# Mutations in a minibinder against UPF0147 protein DRN93_00725

The target is the archaeal UPF0147 protein DRN93_00725.

Target sequence: MNEERIKEAIAVLQMVANDNTTPRNIRKAARQAIDELQTDKTPGVRAAAAVHILDEISQDPNLPIYARLKIWNAVSILESVRD

Starting binder sequence: SKNLTPAEYKEALYRLSIKIQLQKFKKLKAPMLAAGKTEEELMQASAEGWPQYEREGIEAAAAILDQ

This is the structural model for those sequences.
């Protein structure tokens, strides 16, 4: 279900956003992705907007492995969300 | 991929390797979820395989860019 998948992705991204050992720019990107997922647009549009943010931050060489893996987990969930 | 400066090649290689590594992560995730593994187990397996995924991703990206 689209909303269940979005809820799963939000939970994973909240772990990244709330982990103070994660660099500030990465935590900010996770919060921005969550904000996009919580708009009133269609599920596919919300997921695509969040994935865009996450793909961009995944290119950051300072991204720690534990945050990268969580971000990738969220991306894989969100890529299954279709309108 | 032709006539790239060294800096442009390094950036293209890195970006492509990250995309390839993401695909490897997804290939690991699918069977683990099908087997009922937890998210923590997936994270641990991915972390244990990370040096290999990174190396393979860079090698595959280089093979693509060098064509």

All structures and binding outcomes here are computed rather than measured.

## Round 1: phenylalanine in place of Glu39

The predicted effect of phenylalanine in place of Glu39 is unfavorable relative to the starting binder, which serves as the parent until a variant surpasses it. Glu39, in binder helix 2, hydrogen-bonds to target Asn73. Phenylalanine cannot make that bond and adds bulk, but the variant has no reliable placement to show which change matters.

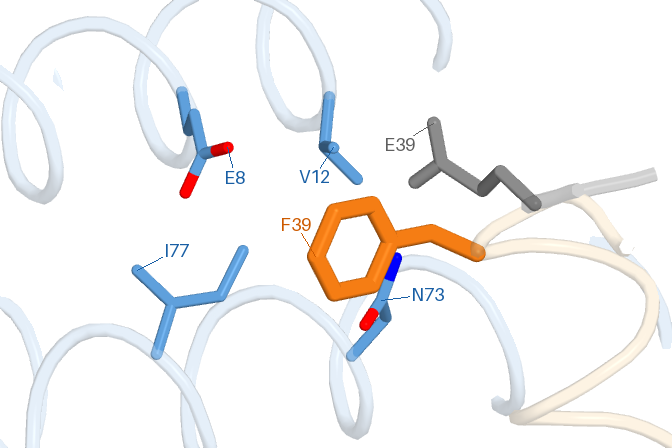
Phenylalanine (orange) in place of Glu39 (gray), overlaid on the parent's pose, with target Glu8, Val12, Asn73 and Ile77 in blue. Each close-up shows one of several predicted models, with close polar atoms joined by dashes; only those that persist from model to model count as bonds in the text.

## Round 2: valine in place of Leu22

Predicted binding with valine in place of Leu22 trails that of the parent. Leu22, in binder helix 1, rests against target Trp72. The shorter valine may fail to reach the indole ring, although its position is uncertain.

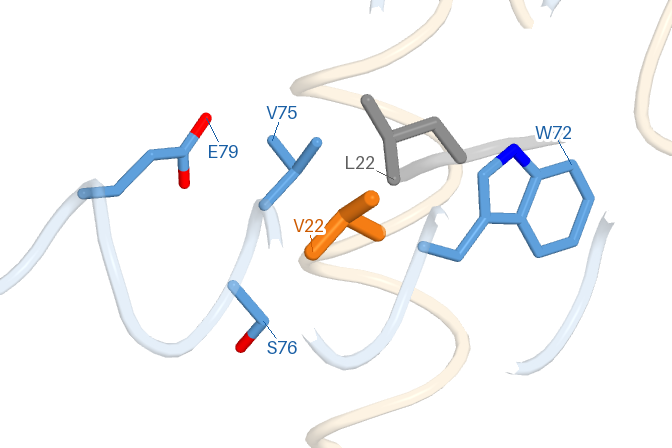
Valine in place of Leu22, with target Trp72, Val75, Ser76 and Glu79.

## Round 3: leucine in place of Phe25

Assuming the binder acquires leucine in place of Phe25, the complex is expected to be far less stable. From helix 1, Phe25 lies against target Leu69, Trp72 and Asn73. Leucine is also nonpolar yet yields no dependable binding geometry, suggesting that the ring's size and flatness matter.

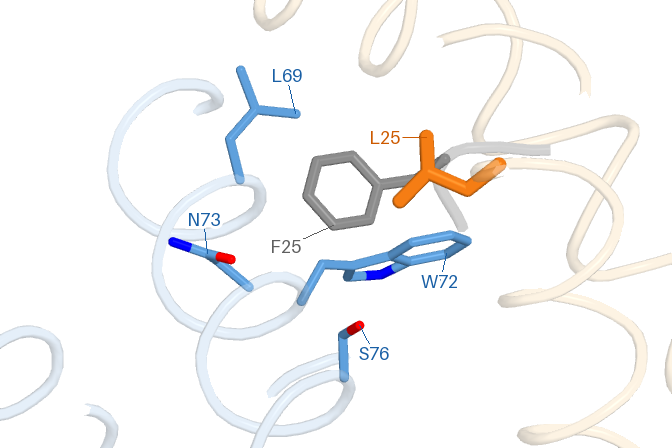
Leucine in place of Phe25, with target Leu69, Trp72 and Asn73.

## Round 4: leucine in place of Tyr14, aspartate in place of Phe25

Leucine in place of Tyr14 with aspartate in place of Phe25 seems to diminish predicted affinity greatly. In the parent's helix 1, Tyr14 touches target Gln59 and hydrogen-bonds to target Arg68. Leucine lacks the hydroxyl, and aspartate would bring charge to Phe25's largely nonpolar site. The new contacts are unresolved, and the two effects cannot be separated.

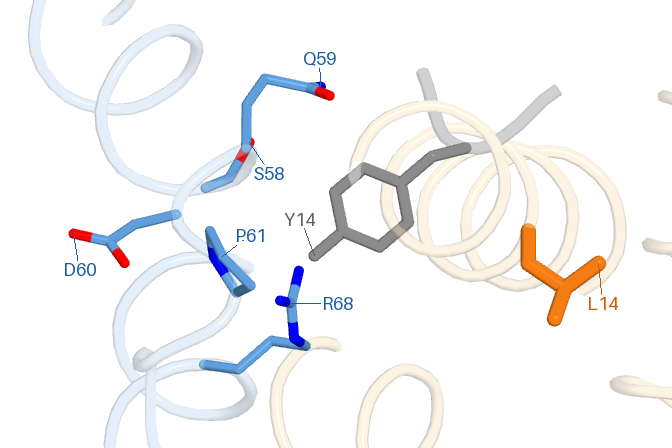
Leucine in place of Tyr14, overlaid on the parent's pose, with target Gln59, Pro61 and Arg68.

## Round 5: asparagine in place of Lys26, phenylalanine in place of Ala47

If the binder takes asparagine in place of Lys26 and phenylalanine in place of Ala47, the complex is predicted to form less readily. Lys26, in helix 1, contacts target Ser76 and forms a salt bridge with target Glu79, while Ala47, in helix 2, only grazes target Ile65 and Leu69. Lost charge pairing or crowding by the ring could be responsible, but the variant's arrangement is unclear.

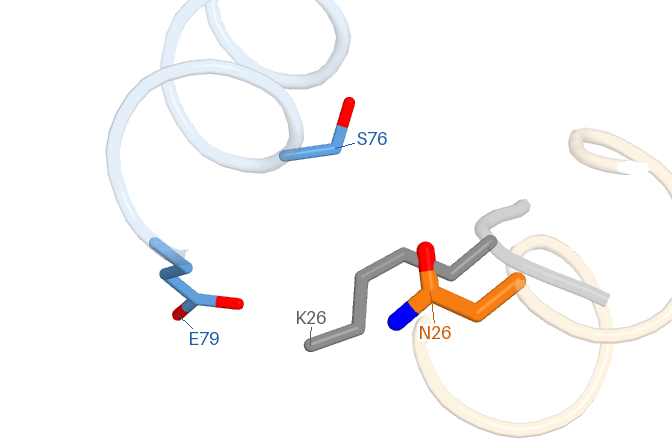
Asparagine in place of Lys26, overlaid on the parent's pose, with target Ser76 and Glu79.

## Round 6: valine in place of Glu39

The computed effect of valine in place of Glu39 is unfavorable. Valine's side chain cannot hydrogen-bond to target Asn73, and without a trustworthy model of the complex, no compensating contact can be identified.

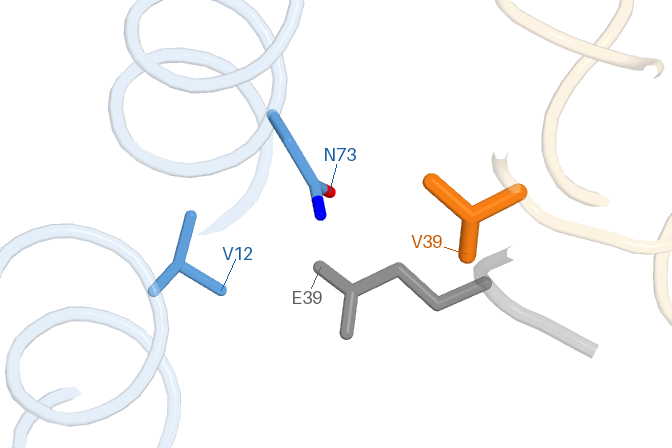
Valine in place of Glu39, with target Val12 and Asn73.

## Round 7: tyrosine in place of Arg15

Modelled binding with tyrosine in place of Arg15 falls short of the parent's. Arg15, in helix 1, lies along target Gln59. A rigid ring may follow this polar surface less well than flexible arginine, though the tyrosine cannot be located with confidence.

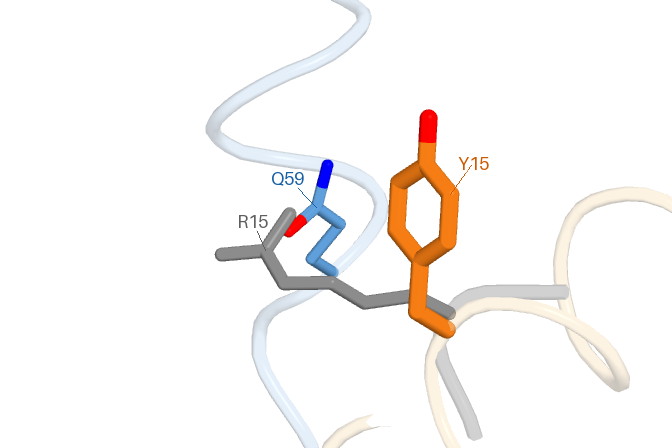
Tyrosine in place of Arg15, with target Gln59.

## Round 8: isoleucine in place of Phe25

With isoleucine in place of Phe25, the complex is expected to be much less stable. No well-defined interface replaces the ring's contacts with target Leu69, Trp72 and Asn73. As with leucine, hydrophobicity alone appears insufficient.

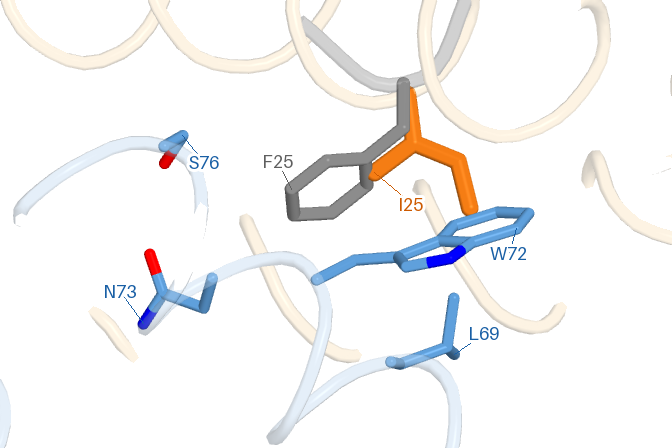
Isoleucine in place of Phe25, overlaid on the parent's pose, with target Leu69, Trp72 and Asn73.

## Round 9: arginine in place of Tyr14

Arginine in place of Tyr14 seems to leave predicted affinity about intact, and the parent is retained. Packing against target Gln59 and the bond to target Arg68 give way to a hydrogen bond with the Gln59 backbone, which may offset the loss.

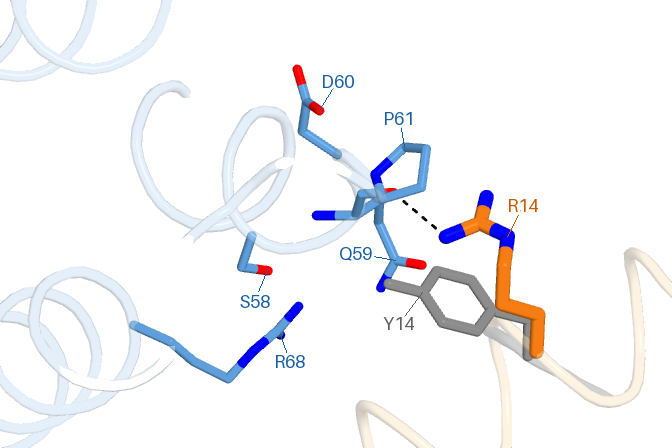
Arginine in place of Tyr14, with target Gln59, Asp60 and Arg68.

## Round 10: tyrosine in place of Lys29

If the binder carries tyrosine in place of Lys29, the complex is predicted to form far less readily. Lys29, in helix 1, hydrogen-bonds to target Ser76 and to both the backbone and side chain of target Asn73. Tyrosine's contacts are undetermined, but a hydroxyl on a stiff ring probably cannot reproduce the network of a flexible ammonium group.

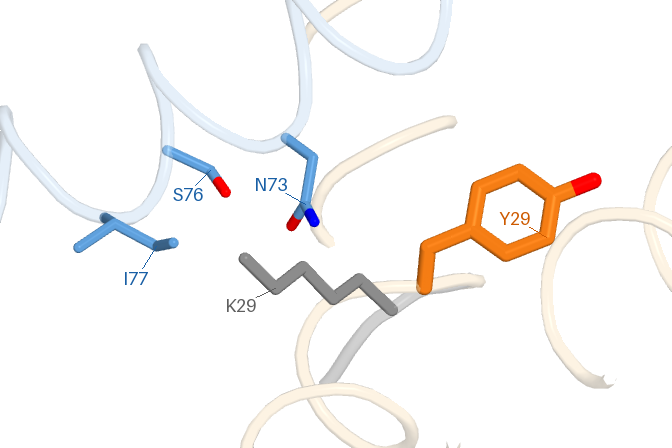
Tyrosine in place of Lys29, overlaid on the parent's pose, with target Asn73, Ser76 and Ile77.

## Round 11: phenylalanine in place of Arg15, aspartate in place of Glu39

Phenylalanine in place of Arg15 and aspartate in place of Glu39 together have an unfavorable predicted effect. A ring again replaces the arginine beside target Gln59, and the shorter acid may not reach target Asn73. The variant settles into no convincing orientation, and either mutation could account for the loss.

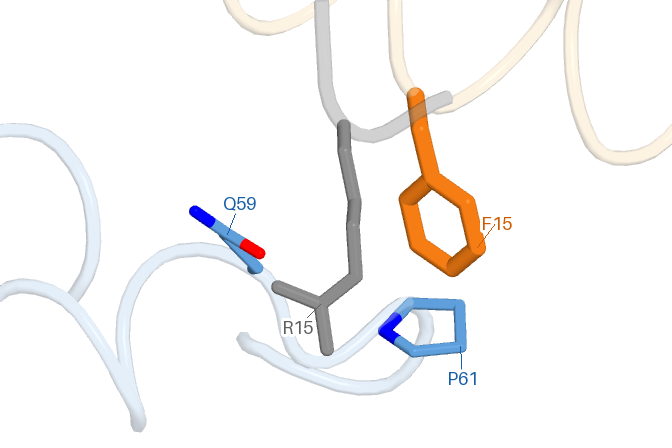
Phenylalanine in place of Arg15, with target Gln59 and Pro61.

## Round 12: glutamine in place of Tyr14

Predicted binding with glutamine in place of Tyr14 resembles that of the parent, which is kept. Like arginine, glutamine exchanges tyrosine's contacts for a hydrogen bond to the backbone of target Gln59. This position appears to accept quite different hydrogen-bond donors.

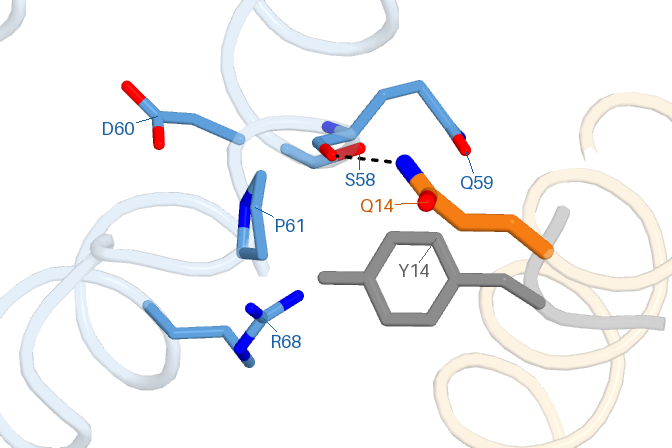
Glutamine in place of Tyr14, with target Gln59, Asp60 and Arg68.

## Round 13: tryptophan in place of Gln21

Assuming tryptophan in place of Gln21, the modelled complex is less stable. Gln21, in helix 1, flanks target Trp72, as do binder Leu22, Phe25 and Trp50. Another indole may overcrowd this cluster, although no reliable structure confirms it.

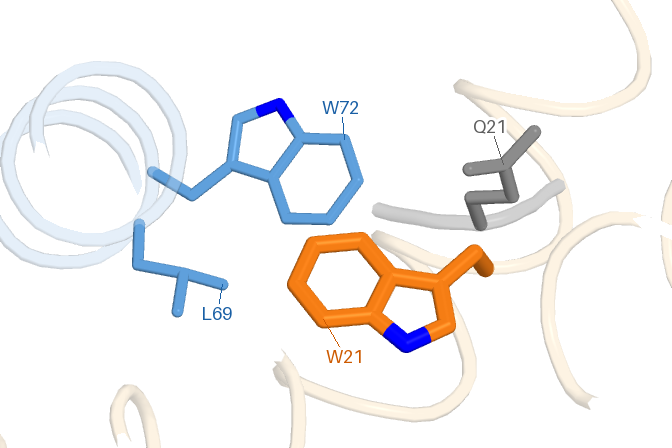
Tryptophan in place of Gln21, overlaid on the parent's pose, with target Leu69 and Trp72.

## Round 14: isoleucine in place of Tyr53

Isoleucine in place of Tyr53 seems to enhance predicted affinity, and this variant becomes the parent. Neither residue at this helix 2 position touches the target consistently, so the contacts do not explain the gain.

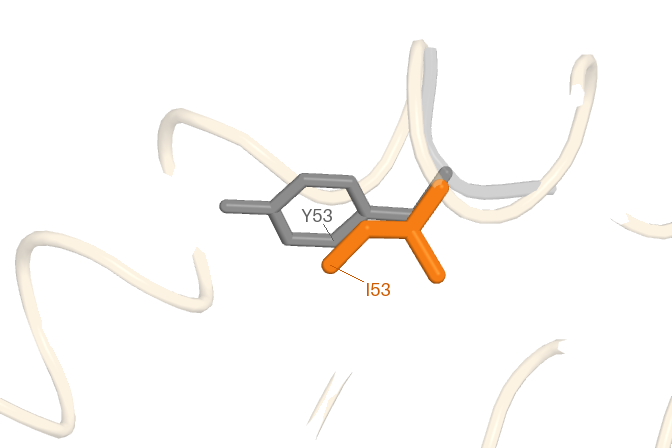
Isoleucine in place of Tyr53, with no target residue near enough to draw.

## Round 15: valine in place of Glu39

If the Ile53 parent receives valine in place of Glu39, the complex is predicted to form far more readily, and the mutation is carried forward. Position 39 gives up its hydrogen bond to target Asn73 and instead packs against target Glu8. Relative to this parent, binder Tyr14 gains contact with target Pro61 and hydrogen bonds to target Arg68 and the Asp60 backbone. Binder Ile18, Phe25 and Lys29 lose their respective contacts with target Ser58, Leu69 and Ser76.

The same mutation is unfavorable in round 6, where the parent differs only at position 53. Its value therefore depends on that residue, perhaps because isoleucine lets the binder sit differently against the target.

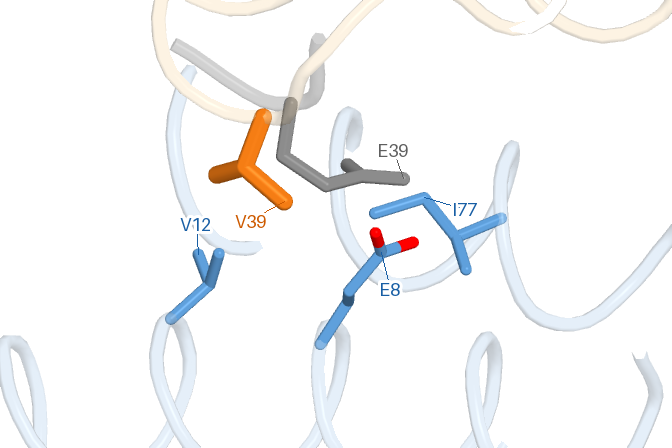
Valine in place of Glu39, with the previous binder overlaid on the new pose beside target Glu8, Val12 and Ile77.

## Round 16: alanine in place of Ser46, tyrosine in place of Trp50

The predicted effect of alanine in place of Ser46 with tyrosine in place of Trp50 is favorable, and both helix 2 mutations pass into the parent. Ser46 hydrogen-bonds to target Asn73, whereas Ala46 meets target Leu69. Tyr50 keeps tryptophan's contacts with target Ile65, Arg68 and Trp72, but not Leu69.

Elsewhere, binder Met43 gains contact with target Leu69, and binder Lys29 regains its bond to target Ser76. Binder Tyr14 loses its bond to the target Asp60 backbone, and binder Ile18 and Lys26 cease packing against target Trp72 and Glu79, respectively. Smaller side chains may fit this nonpolar patch more snugly, but neither mutation can be credited alone.

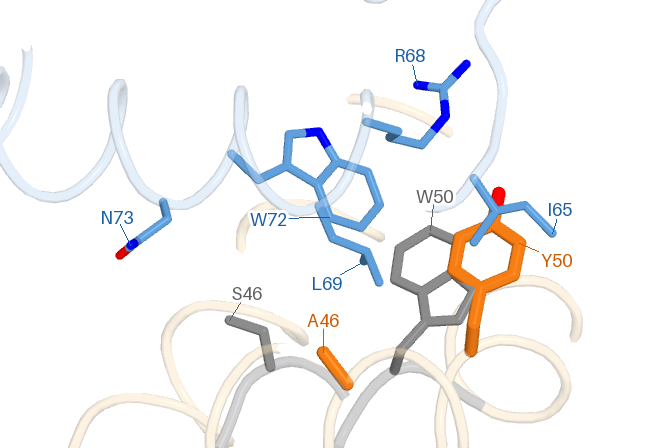
Tyrosine in place of Trp50 and alanine in place of Ser46, with target Ile65, Arg68, Leu69, Trp72 and Asn73.

## Round 17: valine in place of Ala12, leucine in place of Ile58

Computed binding with valine in place of Ala12 and leucine in place of Ile58 falls far behind the parent's, and neither is kept. Position 12 in helix 1 and position 58 in helix 2 make no persistent target contact before or after, yet the binder shifts on the target. Altered packing within the binder is possible, but direct contacts offer no explanation.

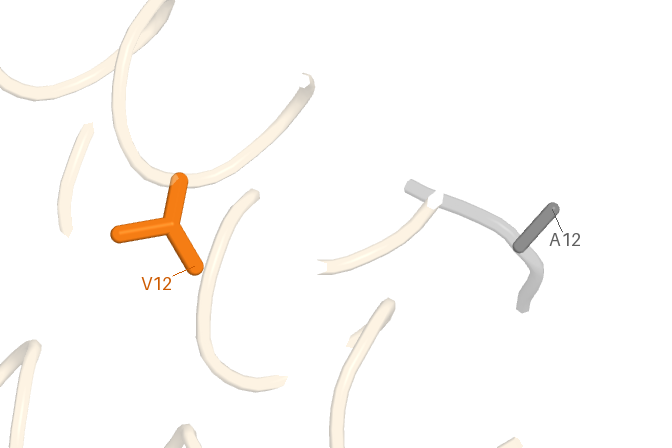
Valine in place of Ala12, with the parent overlaid on the new pose and no target residue near enough to draw.

## The best design and what the target favors

The round 16 variant is best overall, with predicted binding far above that of the start. It carries valine in place of Glu39, alanine in place of Ser46, tyrosine in place of Trp50 and isoleucine in place of Tyr53, and its interface is modelled with confidence.

Final binder sequence: SKNLTPAEYKEALYRLSIKIQLQKFKKLKAPMLAAGKTVEELMQAAAEGYPQIEREGIEAAAAILDQ

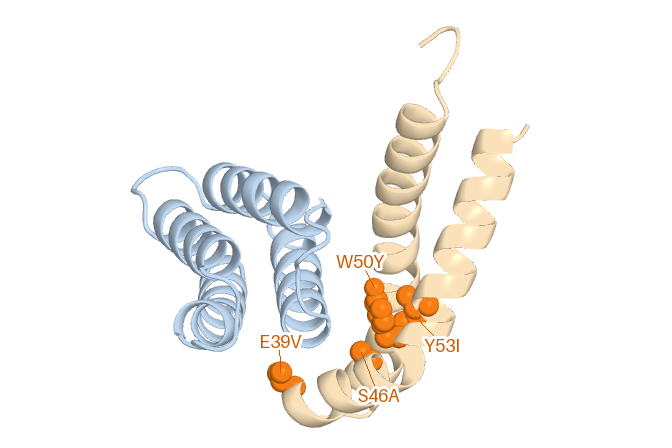
The final complex, with the target pale blue, the binder pale orange and side chains that differ from the start as orange spheres.

The predictions favor a binder that surrounds target Trp72, here with Gln21, Leu22, Phe25, Tyr50 and Ile53, which does touch it in the final model. The aromatic ring at binder position 25 and the lysine at 29, bonded to target Asn73 and Ser76, appear especially important. Binder Met43 and Ala46 give target Leu69 nonpolar partners, and binder Lys26 supplies a positive charge for target Glu79. Binder Tyr14, Arg15 and Ile18 cover target Gln59, with arginine or glutamine tolerated at 14 in the starting design. Valine at 39 is favored alongside Ile53, but not Tyr53.

The predictions disfavor aliphatic replacements for binder Phe25, shortening Leu22 to valine, the aromatic residues tried at 15, 21 and 29, and the pairing of Val12 with Leu58, even though neither steadily touches the target.